How do you grip a surface that is partly polar and partly greasy? Our target, p53 and DNA damage-regulated protein 1 from Anthozoa, offers helices that mix charged and hydrophobic side chains, next to strands with backbone groups available for pairing. A binder has to cover the oily patches while replacing the water around any polar groups it buries. All the structures and binding outcomes you will meet here come from computer prediction, not experiment.

Here is the target: MADRLASQTLQKFAELEELAQEIMEDKQQIVELDRQRNTNREALRMLKKEDKSGNNGASSSKPWVCFGNMFIKLPNGNVQAMLQQDQKNLDEEVSRLRKELKPKVSKLHELEGLPEVKGFDLTALTKDDLQSLEP

And here is our starting nanobody, numbered sequentially along its chain: QVQLVESGGGLVQPGGSLRLSCAASGFTISNGEMNWYRQVPGQGLEWVTSINTGGGTYYADSVKGRFTVSRDNPKSTVSLQMNSLKPEDTGVYYCMAPLGGYPFVAHWGQGTQVTVSS

Here is the predicted structure of the unmutated complex.
């Protein structure tokens, strides 16, 4: 009896810890994807401005694009199209992660409220952690 | 209006030091890796050093131990401290900021001349 209850309690703490780790990893991924979205937005703004200020002449301008360790000059319009597609992919991935993250946070709160876990001084997600998950 | 402006170049004797600065405007430098390249006379463009978003630094073998890169994200600047300069370090030094994801657009500054000569 006591040995089985101790094992069940350890399993619940293991589940709680694993879920908390997943939440933190997903949160870190969202931050990274947001950073990438921001720099894509800046690149697109720069490329669109170069198109406008160089009517006809600057339309021949070819930004340097990096692939791995190689720099290649590509037409401005092609680079914009590549970045716009990447932005769409990033938007979709951030949206997916946020949708998947909400039930994980709800499940974590459920696990923290279980009798096996109550009465322990656990450090759960903070107000700041929860606010960073809100859109 | 993305802009990178290098400064701090000049003429220095072998063994001397210089500190280069790269001032960025029109974009957020904290979002990306910042890089220094150099153009040595008669040679191609050479990577010198990088500093990633977390502050990790990487150096070409030819400058390791002599050069130190740093970034000040609130001031939108990247600095390159160059110590124990050699004539082989002579060249035009460029700051480069990657914009966008993978692949990324390499945005270059105008460069600053460093001359190491007795």

The nanobody's CDR1 loop lies against the target helix bearing Arg35 and Glu42. CDR3 runs from Thr39 and Asn40 on that helix to the target strand at Trp64 and Cys66, while the framework covers the target's Phe71. Every change is made in the binder, and each candidate is compared with the parent sequence, the best design so far.

## Candidate 1

We begin with Thr53 to Asp and Gly100 to Asn. Thr53, in CDR2, rests against the target's Arg35, and Gly100, in CDR3, hydrogen-bonds through its backbone to the target's Thr39. If the binder undergoes these changes, the complex is predicted to form far less readily. No reliable pose emerges. A side chain at 100 may crowd the helix, but either change could be responsible.

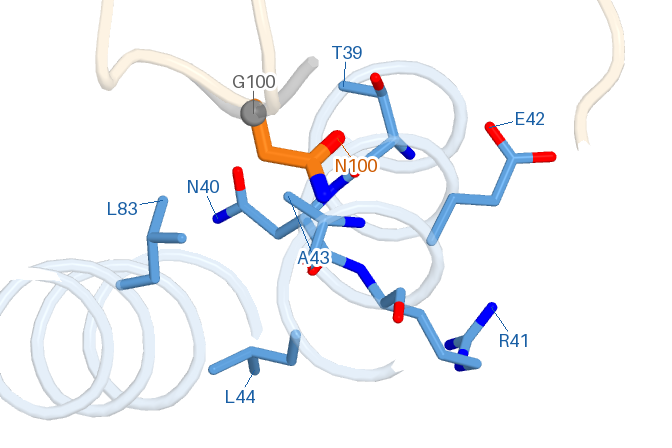
Gly100 to Asn near target Thr39, Asn40 and Ala43, with the old residue in gray, the new in orange and the target in blue. Only one of the repeated predictions is pictured each time, with dashes for its possible hydrogen bonds; some don't hold up in repeat predictions, and the text doesn't count them.

## Candidate 2

In CDR1, we try Ser30 to Lys and Asn31 to Ser. Ser30 only grazes the target's Arg35, whereas Asn31 lies against it and makes a backbone hydrogen bond. With these in place, the binder is predicted to underperform the parent sequence. Lys30 finds no lasting partner, Ser31 hardly reaches Arg35, and the binder's Thr28 loses its hydrogen bonds to the target's Glu42. CDR3 gains some contact, apparently too little to offset a loosened CDR1.

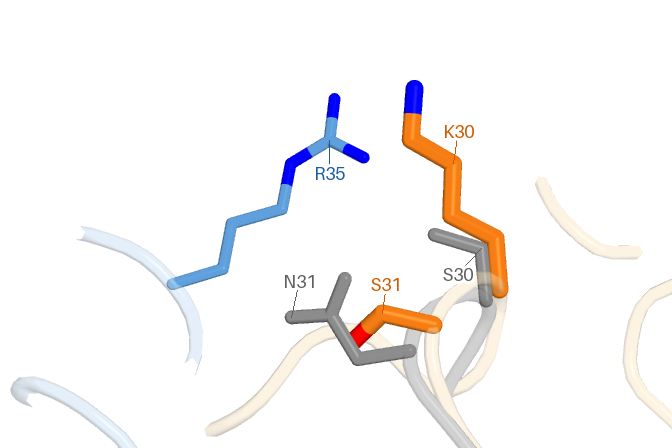
Ser30 to Lys and Asn31 to Ser beside target Arg35.

## Candidate 3

Now take Pro98 to Asp, at a CDR3 position that just brushes the target's Thr39. The predicted consequence is greatly weakened binding, with no well-defined complex. So faint a contact cannot explain this. Perhaps a charge is poorly accommodated at the base of the loop.

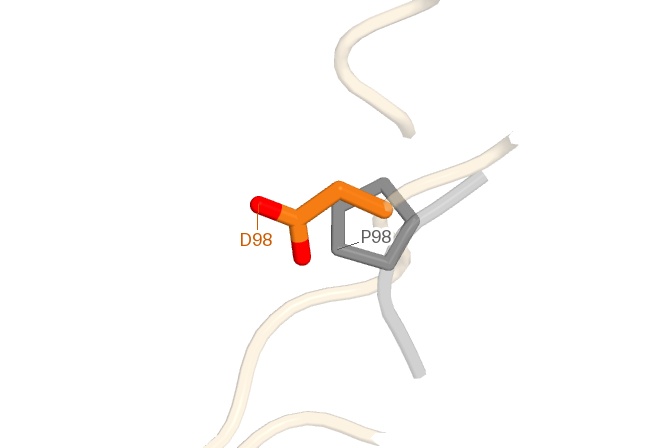
Pro98 to Asp, with no target residue near enough to show.

## Candidate 4

Here we combine Gly100 to Thr and Phe104 to Leu. Gly100 has its backbone bonded to the target's Thr39, while Phe104 pairs backbone to backbone with the target's Cys66 and leans on it. Predicted affinity is severely compromised, and the binder finds no dependable placement. Branched threonine might clash with the helix, though this pair alone cannot tell us.

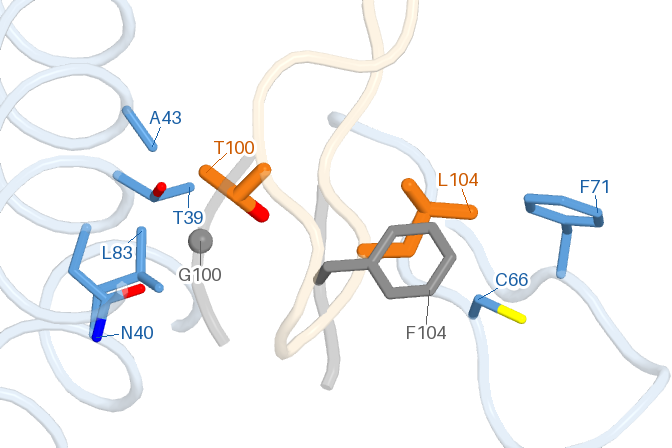
Gly100 to Thr and Phe104 to Leu among target Thr39, Asn40, Cys66 and Phe71.

## Candidate 5

Next is Phe104 to Leu alone, at that same contact with the target's Cys66. The computed binding verdict is favorable, and this becomes the parent sequence. Leu104 keeps both the backbone pairing and the packing, while the binder's Pro103 trades target Phe67 for Leu83. The smaller side chain may let the loop settle more comfortably. We can now also attribute the previous loss to threonine at 100.

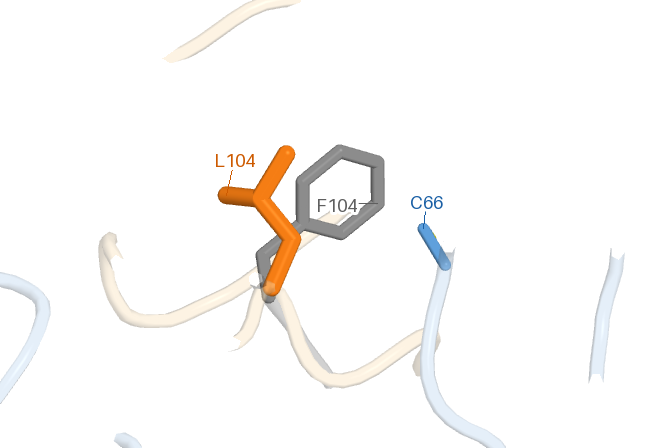
Phe104 to Leu beside target Cys66.

## Candidate 6

Consider Phe27 to Tyr with Ala106 to Ile. Phe27, in CDR1, lies against the target's Glu42. Ala106, in CDR3, pairs with the backbone of target Trp64 and nestles against Trp64 and Phe71. With these changes, we expect the complex to form much less readily. There is no trustworthy pose to inspect. Isoleucine may be too bulky beside those rings, but we cannot clear the tyrosine.

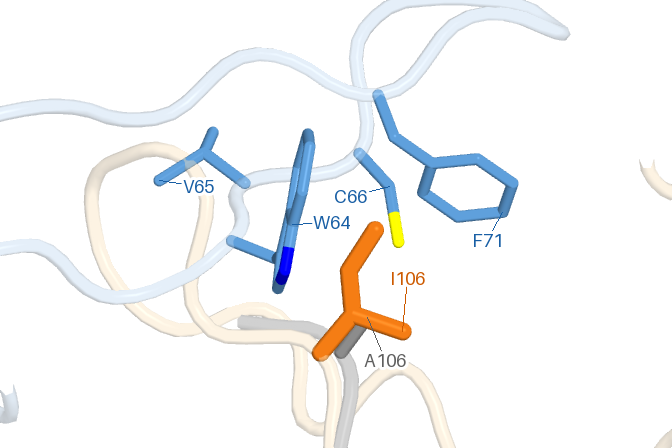
Ala106 to Ile near target Trp64, Val65, Cys66 and Phe71.

## Candidate 7

This candidate carries Pro103 to Val and Leu104 to Tyr. Pro103 sits on the target's Val65, Met82 and Leu83, and Leu104 holds the pairing with Cys66. In the prediction, the binder falls far behind the parent sequence and has no settled position. Tyrosine restores a ring and adds a hydroxyl, which may fit poorly, although valine's share is unknown.

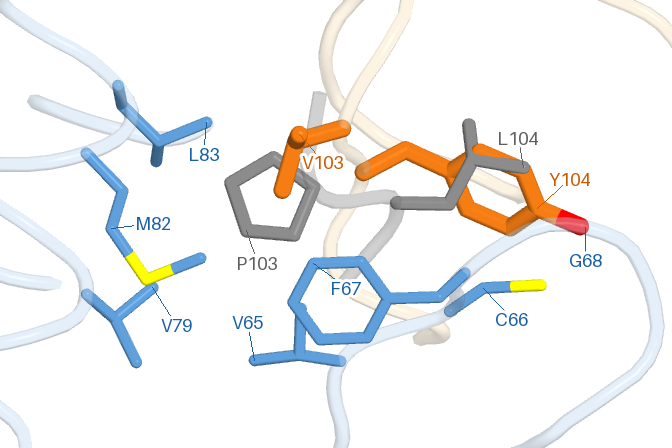
Pro103 to Val and Leu104 to Tyr among target Val65, Cys66, Met82 and Leu83.

## Candidate 8

We stay in CDR3 for Gly101 to Val and Val105 to Leu. The backbone of Gly101 hydrogen-bonds to the target's Asn40, and Val105 touches the target's Leu47. The modelled consequence is sharply weakened binding, without a credible pose. Both changes add bulk, so crowding is plausible, but we cannot say where.

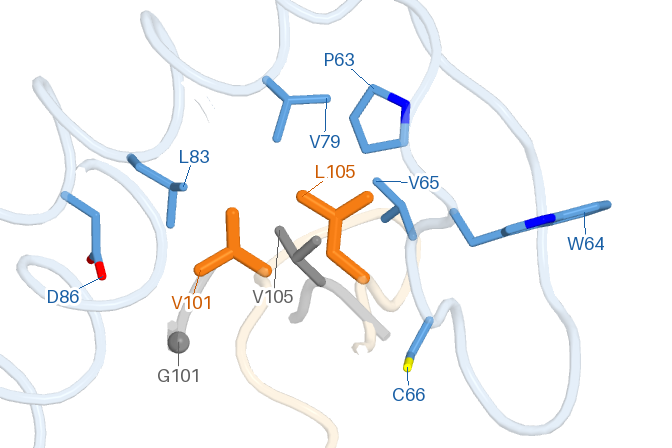
Gly101 to Val and Val105 to Leu, with target Trp64, Val65, Leu83 and Asp86.

## Candidate 9

What about Pro103 to Asp, where proline covers the target's Val65, Met82 and Leu83? Expected affinity is badly compromised, and no clear binding mode remains. The likely reason is that a carboxylate must shed water to enter this greasy patch and gets little in return.

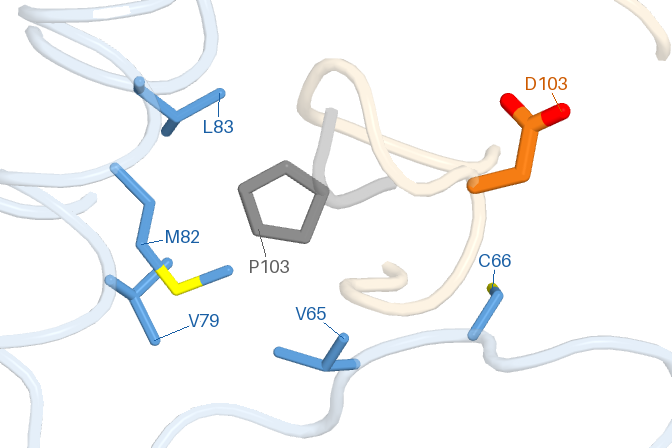
Pro103 to Asp near target Val65, Met82 and Leu83.

## Candidate 10

Now we pair Tyr102 to Arg with Pro103 to Ile. Tyr102 only skims the target's Met82, Leu83 and Asp86, while Pro103 occupies the hydrophobic patch alongside. The predicted verdict is favorable, and both changes enter the parent sequence.

Arg102 forms salt bridges with the target's Asp86 and Glu93 and lies along Leu90. Ile103 contacts Met82, Leu83 and Asp86, and the binder's Val105 picks up target Met46. The pair seems to match this helix, charge to charge and hydrocarbon to hydrocarbon, though we cannot divide the credit.

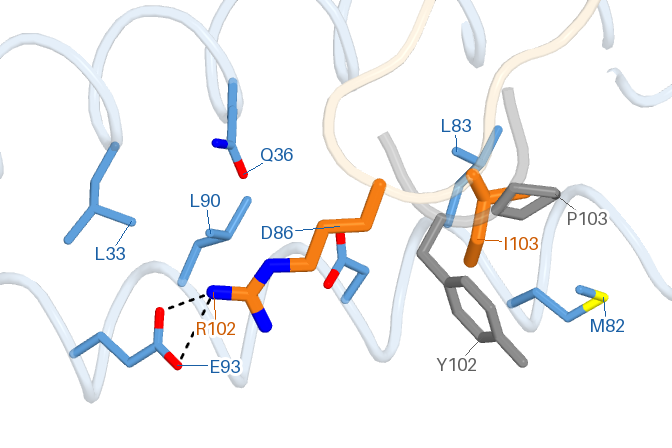
Tyr102 to Arg and Pro103 to Ile with target Met82, Leu83, Asp86, Leu90 and Glu93.

## Candidate 11

Our changes here are Gly100 to Leu and Leu104 to Met, at the backbone contacts with target Thr39 and Cys66, respectively. If the binder takes both, the complex should form far less readily, according to the prediction. No convincing pose appears. Crowding at 100 would agree with the threonine result, but methionine may contribute.

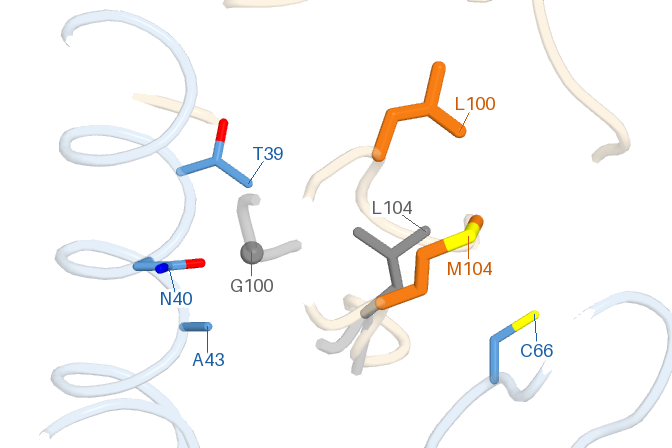
Gly100 to Leu and Leu104 to Met near target Thr39, Asn40, Ala43 and Cys66.

## Candidate 12

Take Gly101 to Thr, where glycine's backbone bonds to the target's Asn40. With this in place, the modelled binder underperforms the parent sequence. Thr101 keeps that bond and adds contact with target Gln36, yet the binder's Arg102 loses its salt bridge to Glu93. A branched side chain here probably nudges the loop out of its preferred shape.

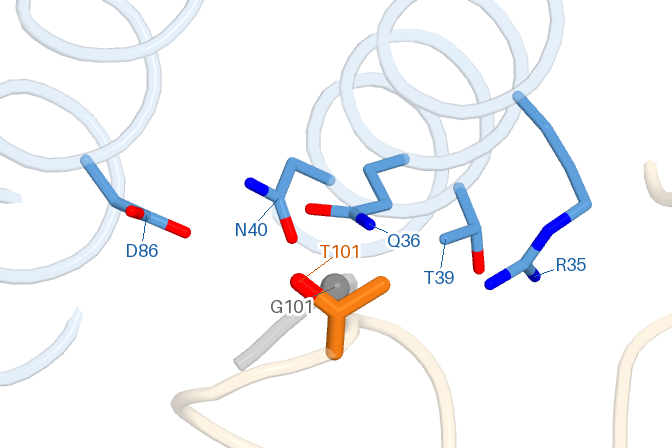
Gly101 to Thr among target Gln36, Thr39, Asn40 and Asp86.

## Candidate 13

We turn to Phe27 to Asp and Gly100 to Ile. Phe27 rests on the target's Glu42, and Gly100 bonds to Thr39. The computed consequence is drastically weakened binding, with no reliable pose. Aspartate could repel Glu42, and isoleucine could crowd the helix. Either might suffice.

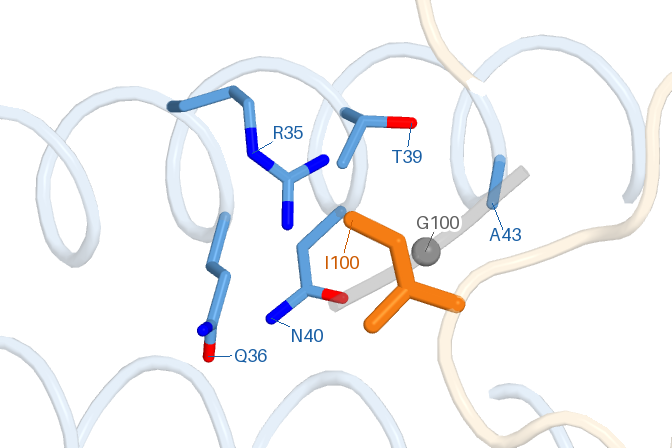
Gly100 to Ile near target Gln36, Thr39, Asn40 and Ala43.

## Candidate 14

Next come Gly32 to Asn and Pro98 to Val. Gly32, in CDR1, has no persistent target contact, and Pro98 now grazes the target's Cys66. Predicted affinity is improved, so we carry both forward.

Asn32 hydrogen-bonds to the target's Thr39 and Glu42, while Val98 merely brushes Thr39. The binder's Arg102 gains a hydrogen bond to Gln36, and Val105 leaves Met46. The new amide is an attractive explanation, though valine may help too. Evidently position 98 can do without proline, so the earlier trouble probably lay with aspartate itself.

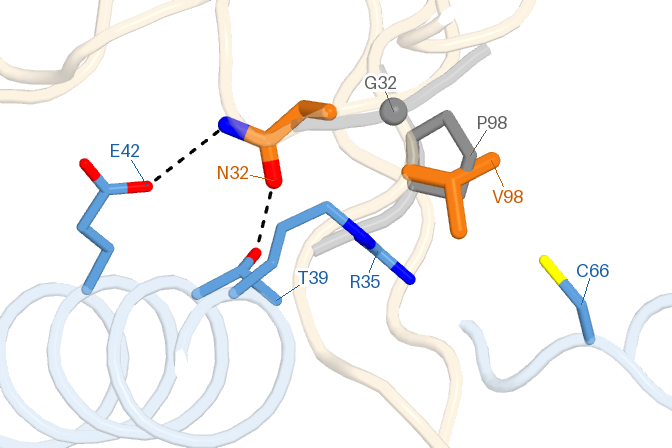
Gly32 to Asn and Pro98 to Val with target Arg35, Thr39, Glu42 and Cys66.

## Candidate 15

Here we have Asn31 to Ile and Gly101 to Val. Asn31 engages the target's Arg35, and Gly101 bonds to Asn40. The modelled binding verdict is unfavorable. Ile31 moves onto target Thr39 and Glu42, and Val101 touches Gln36 and Thr39 while keeping the Asn40 bond. Despite new contacts elsewhere, hydrogen bonds disappear from binder Thr28 to Glu42, Asn32 to Thr39, and Arg102 to Gln36. Greasy bulk seems a poor trade for this polar network, whichever change disturbs it.

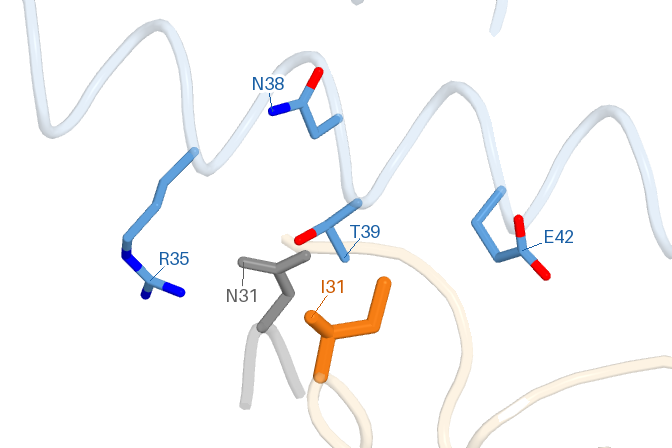
Asn31 to Ile near target Arg35, Asn38, Thr39 and Glu42.

## What this target wants

The best design is candidate 14, which carries Gly32 to Asn, Pro98 to Val, Tyr102 to Arg, Pro103 to Ile and Phe104 to Leu. It is predicted to bind far better than the start, through a confidently modelled interface.

Its sequence is: QVQLVESGGGLVQPGGSLRLSCAASGFTISNNEMNWYRQVPGQGLEWVTSINTGGGTYYADSVKGRFTVSRDNPKSTVSLQMNSLKPEDTGVYYCMAVLGGRILVAHWGQGTQVTVSS

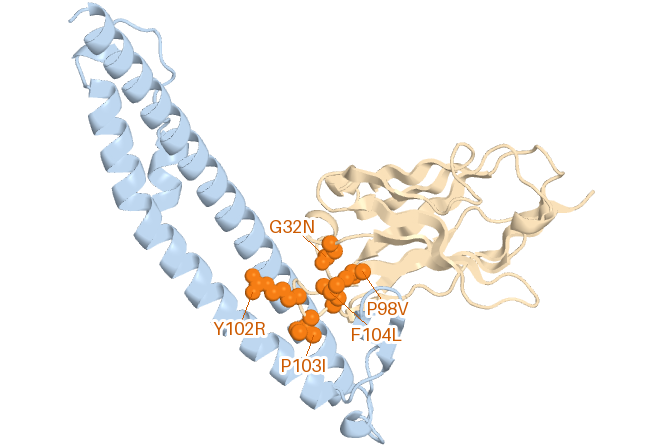
The final complex, with the target in pale blue, the binder in pale orange and the changed side chains as orange spheres.

Along the target helix from Arg35 to Glu42, the predictions favor hydrogen-bonding partners at binder positions 28, 31 and 32, with glycines at 100 and 101 bringing the backbone close. On the other helix, they favor Arg102 facing Asp86 and Glu93, together with hydrophobic Ile103 over Met82 and Leu83. At the target strand, they favor Leu104 and a small Ala106, paired with the backbones of Cys66 and Trp64. Around these, binder Tyr37, Met96 and Trp108 cover target Phe71, and Val2, Leu99 and His107 cover Met46, though none of those is varied here.

The predictions argue against aspartate at 98 or 103 and against side chains at 100 or 101. Less certainly, since these changes come only in pairs, they discourage replacing Phe27 or Asn31 and enlarging positions 104 to 106. Above all, they favor new contacts that leave the existing hydrogen bonds and salt bridges in place.